The target is a bacterial calcium-binding protein: MTKREQDEVREERILMEVVVDAYGPEERAMGWYYYLDDRLSFPFKARCARERTISPLRIGEEVLVERLATEDECLQEIFVLITWQDRTLGLPLAQLDVVEADEDTLEAVGDWHYWVEQGYSYG

The starting binder is a nanobody, numbered sequentially along its chain: QVQLQESGGGLVQAGGSLRLSCAASGYIHSKAGFAWYRQAPGKEREFVAAINWRYFLIYADSVKGRFTISRDNAKNTVYLQMNSLKPEDTAVYYCAAIPKEDPEYEFYWGQGTQVTVSS

In silico complex, binder last:
Amino acid sequence: MTKREQDEVREERILMEVVVDAYGPEERAMGWYYYLDDRLSFPFKARCARERTISPLRIGEEVLVERLATEDECLQEIFVLITWQDRTLGLPLAQLDVVEADEDTLEAVGDWHYWVEQGYSYG
Amino acid sequence: QVQLQESGGGLVQAGGSLRLSCAASGYIHSKAGFAWYRQAPGKEREFVAAINWRYFLIYADSVKGRFTISRDNAKNTVYLQMNSLKPEDTAVYYCAAIPKEDPEYEFYWGQGTQVTVSS
């Protein structure tokens, strides 16, 4: 499957499953939260692919992603939780590439990355 | 509320084997994951192995090929088979349940079982 064909499949899945009937930014945020909450299986292994000022991770560092943050914590973008120096740390899911996960998790994270990379927003 | 109880730790010579068990009691979400962590004196707790509800397995690089995580749903028990043990594996081993939903973001932890590997 070509990249264009794969992008078309992701676009259709997002429209039909994630943001269907979402008419505002809060509804789109909730659509993404519930889609990811349903599809992600924890834990999974990821790697920092992008630096963010709000995050201590450096590119290339591997982490164990342990759960999704709460619905309220994901209103602006999707955050996941890891154990960091014996404490819980929230990280933007967009900061992380999947290294080792089941297929449903890999697909759903890929859908979120596609949404972000296209410059889409909750609105 | 879930309670986790580890067993099976002990003293073993390098190259030997141990099997840890983690019995879970109480309610736990059907999609919860389970993991083993370990902590040596003076060090941070480190990840060892995990199994999710779809039986996908993840291992720390330091134990890959030597340790095997598994679960027996009929007994509500998670296991860690540890082979080819090294002195560096000496630690307190903790079982953890990774809840799908927990407003406090806390893992459920067992009390730990000591594993000591002599050279």
């Amino acid at each position: 499957m070509t990249k264009r064909e794969q992008d078309e499949v992701r676009e259709e899945r997002i429209l039909m499953e994630v943001v269907v009937d979402a008419y505002g930014p809060e509804e789109r945020a909730m659509g993404w939260y519930y889609y990811l909450d349903d599809r992600l299986s924890f834990p999974f292994k990821a790697r920092c692919a992008r630096e963010r000022t709000i995050s201590p991770l450096r590119i290339g560092e591997e982490v164990l992603v342990e759960r999704l943050a709460t619905e309220d914590e994901c209103l602006q973008e999707i955050f996941v939780l890891i154990t960091w120096q014996d404490r819980t740390l929230g990280l933007p899911l967009a900061q992380l590439d999947v290294v080792e996960a089941d297929e449903d998790t890999l697909e759903a994270v890929g859908d979120w990355h596609y949404w972000v990379e296209q410059g889409y927003s909750y609105g | 509320q879930v309670q986790l109880q580890e067993s099976g730790g002990g003293l073993v010579q390098a190259g030997g084997s141990l099997r840890l068990s983690c019995a879970a009691s109480g309610y736990i979400h059907s999609k919860a994951g389970f993991a083993w962590y370990r902590q040596a004196p003076g060090k941070e707790r480190e990840f060892v192995a995990a199994i999710n509800w779809r039986y996908f397995l993840i291992y720390a690089d330091s134990v890959k090929g030597r340790f095997t995580i598994s679960r027996d749903n009929a007994k509500n028990t998670v296991y860690l088979q540890m082979n080819s043990l090294k002195p560096e594996d000496t630690a307190v081993y903790y079982c953890a349940a990774i809840p799908k939903e927990d407003p406090e973001y806390e893992f459920y932890w067992g009390q730990g079982t000591q594993v000591t590997v002599s050279s």

All structures and shifts in binding described here are computed, not measured.

The first mutant carries P103R in the binder's CDR3, where the proline has no lasting contact with the target. The change is predicted to be tolerated, and the starting design remains the reference, the best so far. Arginine finds no steady partner either, which probably explains the indifference.

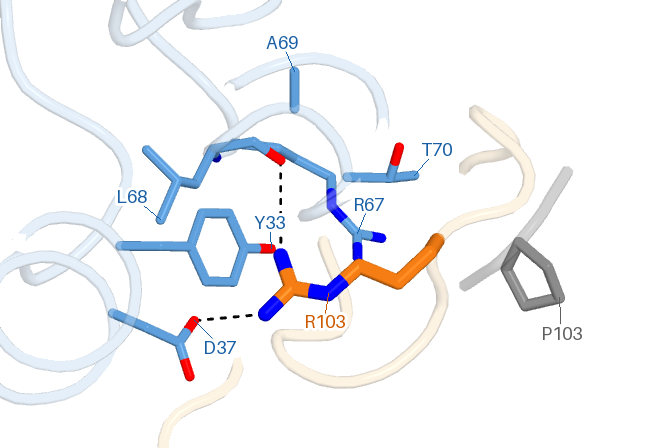
P103R near target D37, R67 and T70, with the old side chain in gray, the new one in orange and target residues in blue. Here and below, any dashes link polar atoms that lie close in one sampled model; the text goes by what most predictions agree on, which may be fewer bonds.

F107Y adds a hydroxyl to a CDR3 ring that rests against target E66. It is predicted to be tolerated, and the reference stands. Tyrosine keeps the packing and adds a hydrogen bond to E66, apparently too little to matter on its own.

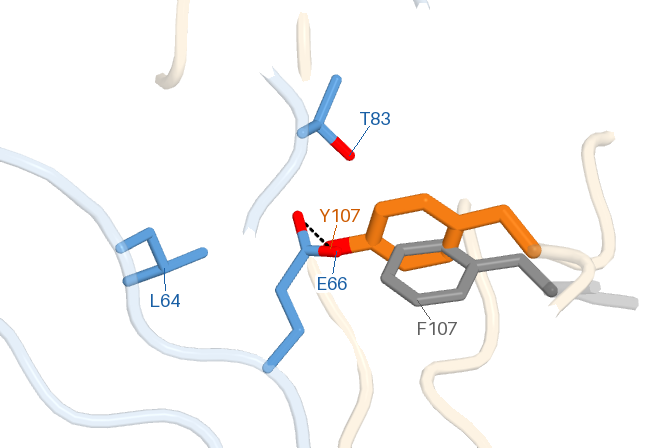
F107Y beside target L64, E66 and T83.

A50M and R54Q alter CDR2, where A50 lies against target P43 and R54 forms salt bridges with target D102 and D104. The pair is predicted to be damaging and is dropped. No reliable bound arrangement emerges. Methionine may crowd a tight spot, or glutamine may give up useful charge pairing; the two effects cannot be separated.

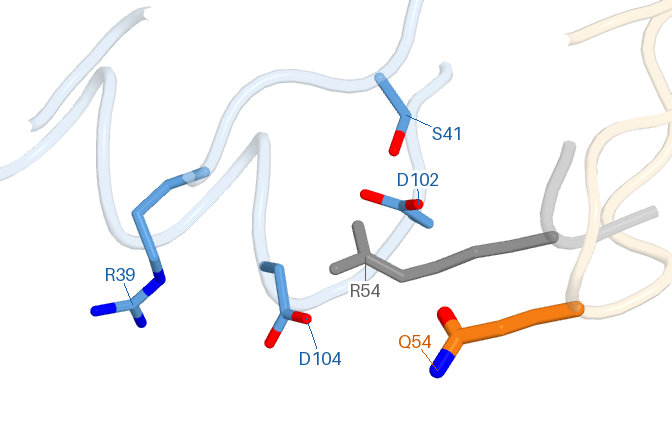
R54Q near target S41, D102 and D104.

Y105N removes a CDR3 ring that leans on target R67, L81 and T88. The loss is predicted to be tolerated, leaving the reference as it is. Asparagine only grazes target R67 and T70, so the ring's packing seems to contribute little.

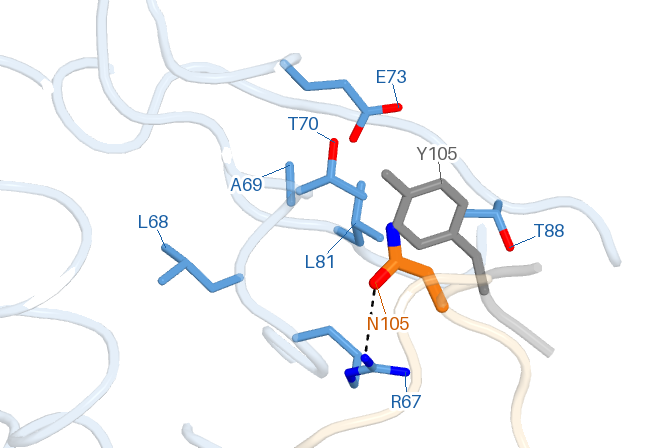
Y105N among target R67, T70, L81 and T88.

P99R and E101Y come together in CDR3, where P99 brushes target R67 and E101 sits near the like charge of target D37. This mutant is predicted to be tolerated and is not retained. R99 makes only glancing contact with target E66 and R67, Y101 has no steady partner, and binder Y105 leaves target L81. Any relief of repulsion appears small or offset.

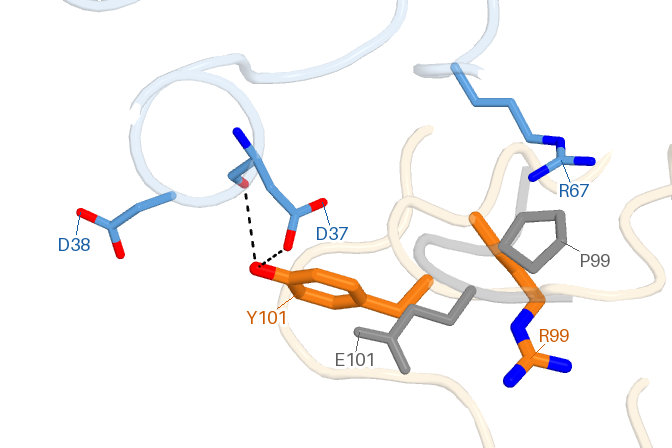
P99R and E101Y near target D37, D38 and R67.

F107N puts a small amide in place of the ring lying against target E66. The change is predicted to be strongly advantageous, and this mutant becomes the reference. N107 hydrogen-bonds to target E66, R67 and T83, while the backbone of binder Y105 gains bonds to target R67 and T88. Binder A50 shifts from target P43 to L64. Two links lapse: binder R54 to target D102, and the backbone of binder D102 to target R67. An amide both donates and accepts hydrogen bonds, which probably suits this cluster of acid, base and hydroxyl better than either aromatic ring.

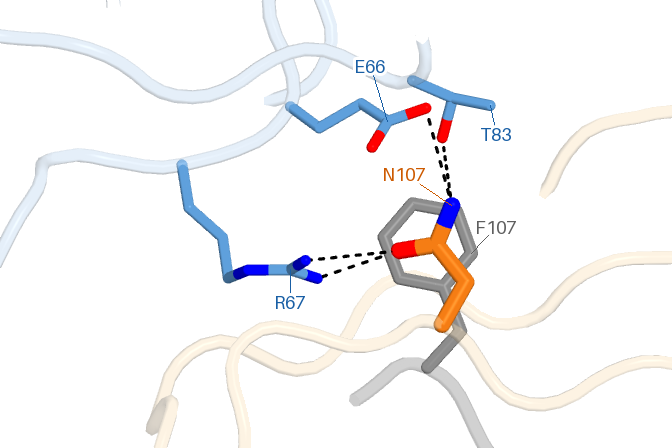
F107N beside target E66, R67 and T83.

N52D and N107L replace two binder asparagines, the first bonded to target D102 and the second to target E66, R67 and T83. Together they are predicted to be severely damaging, and neither is kept. The complex cannot be modelled with confidence. Aspartate would face another acid, and leucine's side chain cannot form hydrogen bonds, so either could be responsible.

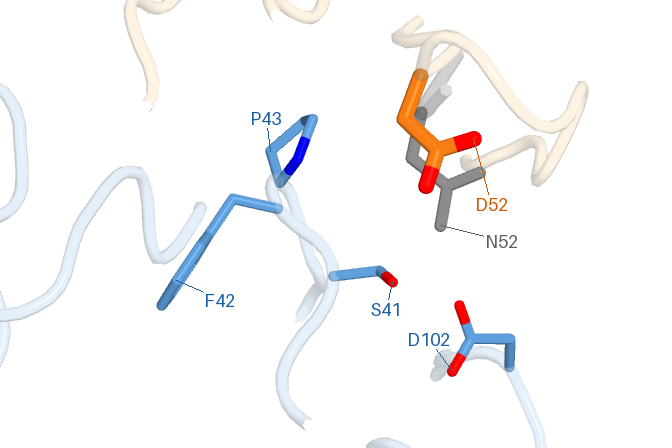
N52D, overlaid on the reference pose, near target S41, P43 and D102.

N107D turns the amide bonded to target E66, R67 and T83 into a carboxylate. This is predicted to be damaging, so asparagine stays. D107 forms a salt bridge with R67 but lies close to the negative E66. Binder R54 gains contacts, while binder K100 loses a salt bridge to target D37 and binder Y105 its bond to T88. With size nearly unchanged, repulsion and the missing hydrogen-bond donor are the likely causes.

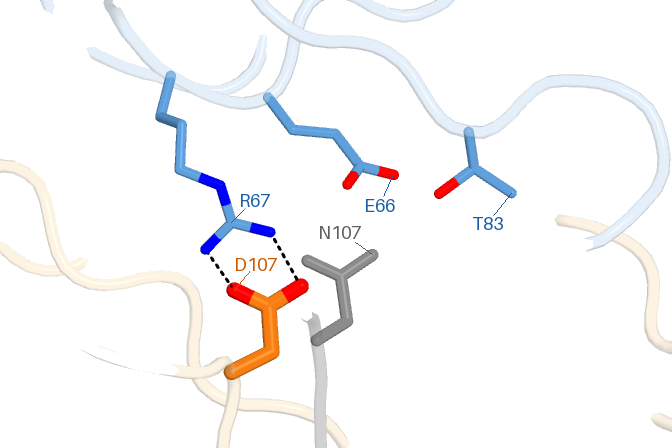
N107D beside target E66, R67 and T83.

F56P replaces a CDR2 ring that covers target E100, A101 and D102. Proline is predicted to be highly damaging and is set aside. No dependable pose is found. Its constrained backbone and lack of an amide hydrogen may distort the loop that also carries binder N52 and R54.

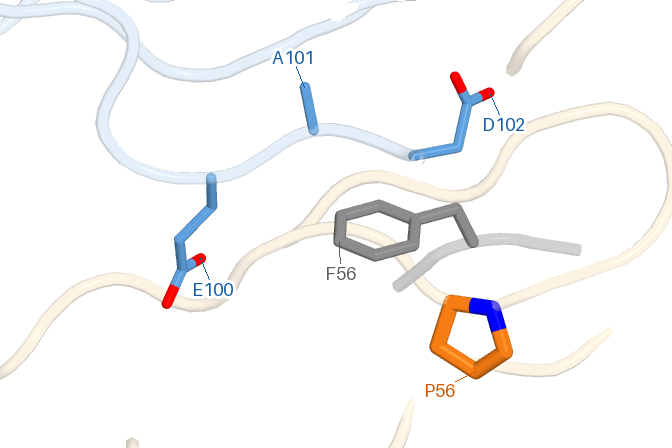
F56P, overlaid on the reference pose, near target E100, A101 and D102.

K100N shortens a CDR3 lysine that holds target D37 through both a salt bridge and a hydrogen bond to its backbone. The change is predicted to be severely damaging, and lysine is kept. The mutant has no convincing placement on the target. Asparagine presumably lacks the reach and the charge to engage this helix.

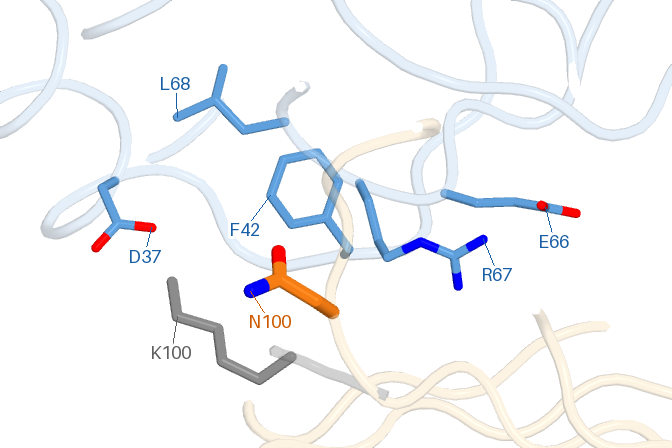
K100N, overlaid on the reference pose, near target D37, F42 and R67.

The next mutant combines K100N with I98L, at a CDR3 residue nestled against target P43 and E66. It too is predicted to be severely damaging and is discarded. Again the binder cannot be placed reliably. Losing the lysine would suffice to explain this, so leucine offers no evident rescue and its own effect is unknown.

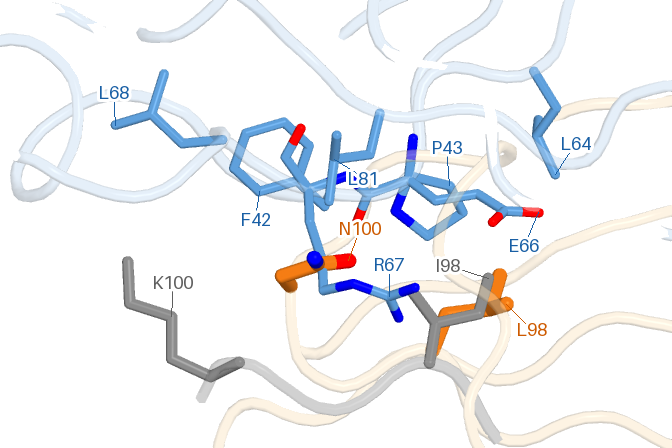
I98L and K100N, overlaid on the reference pose, near target F42, P43 and E66.

F56K and P103R exchange the ring over target E100, A101 and D102, and the partnerless CDR3 proline, for basic residues. Predicted to be advantageous, the pair joins N107 in a new reference. K56 rests on target A101, R103 skims target T70 and E71, and binder Y37 gains packing against target T83. Neither new side chain forms a salt bridge, so the contacts do not readily explain the gain. Added positive charge may suit this acidic target. P103R alone made little difference, which hints at K56, but that was in another background.

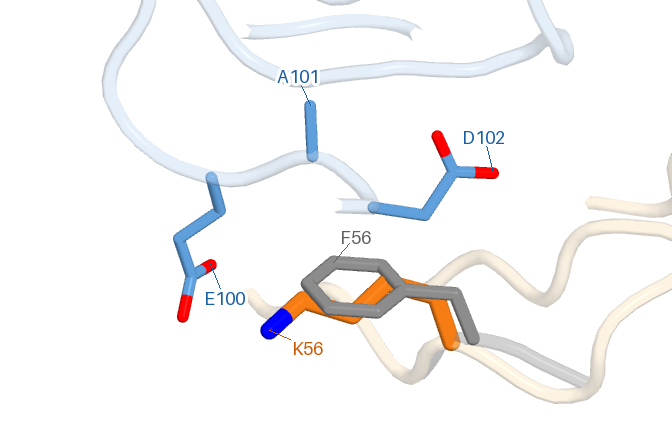
F56K beside target E100, A101 and D102.

N52F and R103L put hydrophobic side chains where the binder hydrogen-bonds to target D102 and lightly meets target T70 and E71. The combination is predicted to be highly damaging, and the reference holds. There is no trustworthy pose to inspect. A bulky ring at the polar position 52 is the likelier cause, although the lost arginine may contribute.

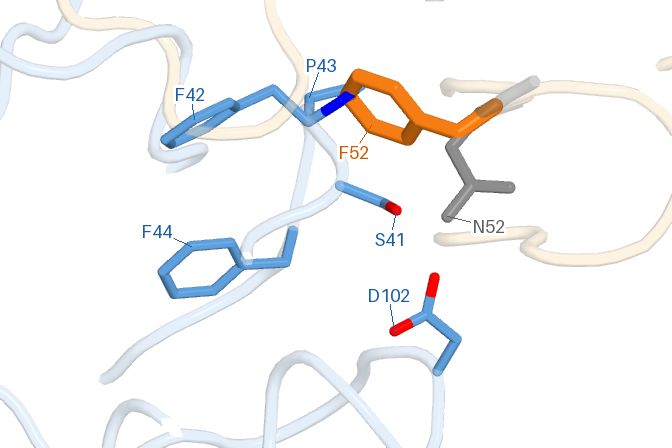
N52F, overlaid on the reference pose, near target F42, P43 and D102.

R54M and Y105F alter the arginine paired with target D104 and the tyrosine whose backbone bonds to target R67. This mutant is predicted to be severely damaging and goes no further. M54 merely brushes target S41, and binder D102 loses its bond to target Y33. F105 keeps its backbone bond, adds one to target T88 and lies against T70. Because position 105 earlier accepted a more drastic change, suspicion falls on the lost salt bridge.

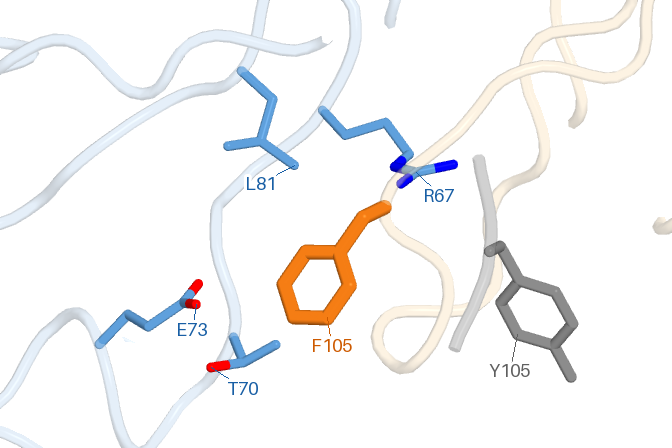
Y105F near target R67, T70 and L81, with the reference binder overlaid on the mutant's pose.

D102G strips the binder's CDR3 of an aspartate that hydrogen-bonds to target Y33. Glycine is predicted to be tolerated but does not displace the reference. Its backbone bonds to target R67 instead, perhaps an even trade.

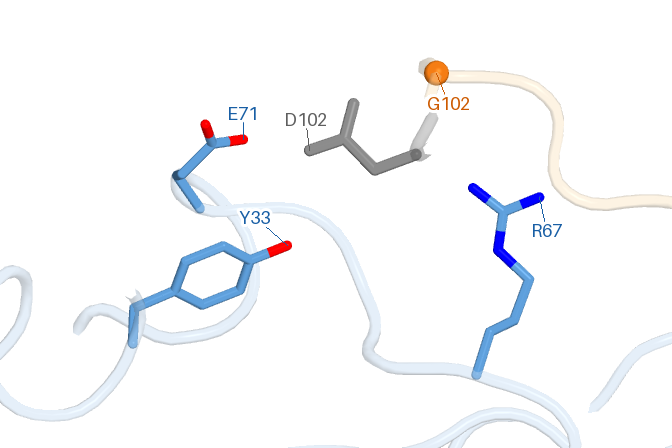
Binder D102G near target Y33, R67 and E71.

N52D now appears alone, at the CDR2 amide bonded to target D102. The single change is predicted to be severely damaging and is rejected. No credible complex results. The likely reason is that a hydrogen-bond donor becomes a negative charge facing another, which could also account for the earlier result with N107L.

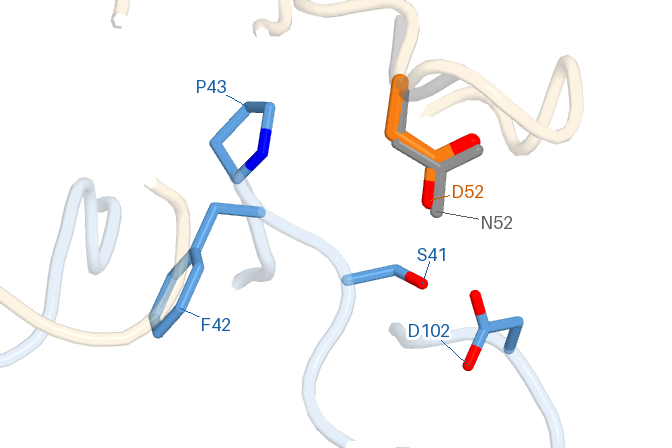
N52D as a single change, overlaid on the reference pose, near target S41, F42 and D102.

G33Y places a large ring in CDR1, where glycine scarcely reaches target F42 and P43. It is predicted to be highly damaging, so glycine remains. The tyrosine presses against target F42, P43 and E66, and CDR2 gains contacts along target S41 to P43. However, binder Y37 and A50 both lose their packing on target L64, and Y37 also leaves T83. The ring may wedge the binder away from that strand surface, costing more than the new contacts repay.

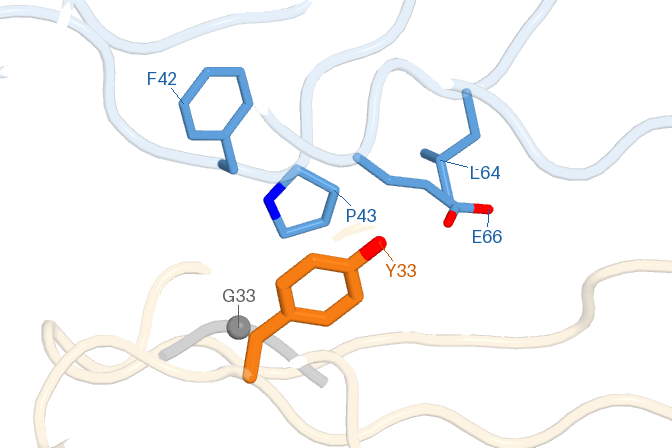
Binder G33Y among target F42, P43, L64 and E66.

The best design overall carries F56K, P103R and F107N. It is predicted to bind far better than the start, with moderate confidence in the modelled interface.

Its sequence is: QVQLQESGGGLVQAGGSLRLSCAASGYIHSKAGFAWYRQAPGKEREFVAAINWRYKLIYADSVKGRFTISRDNAKNTVYLQMNSLKPEDTAVYYCAAIPKEDREYENYWGQGTQVTVSS

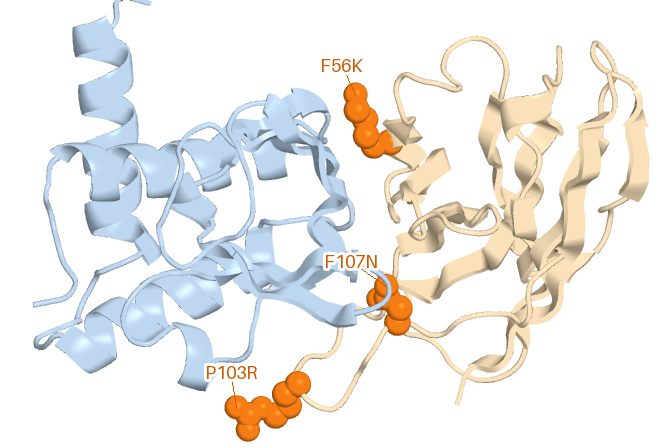
The final complex, with the target in pale blue, the binder in pale orange and the side chains changed by F56K, P103R and F107N as orange spheres.

The predictions favor a binder that meets this target's acids with hydrogen-bond donors and positive charge. The clearest preferences are asparagine at 107 for target E66, R67 and T83, lysine at 100 for target D37, and asparagine at 52 for target D102. Arginine at 54, facing target D104, probably belongs with them, though it is never changed alone. Basic residues at 56 and 103 are favored as a pair. In the model, binder Y37, F47 and A50 cover target L64 while binder I58 and I98 pack along target P43 to K45, and small residues at 33 and perhaps 50 seem to preserve that fit.

Binder positions 99, 101, 102 and 105 appear more forgiving. The predictions disfavor an acid at 52 or 107, proline at 56, loss of the lysine at 100, and a bulky ring at 33, even though that ring adds contacts of its own.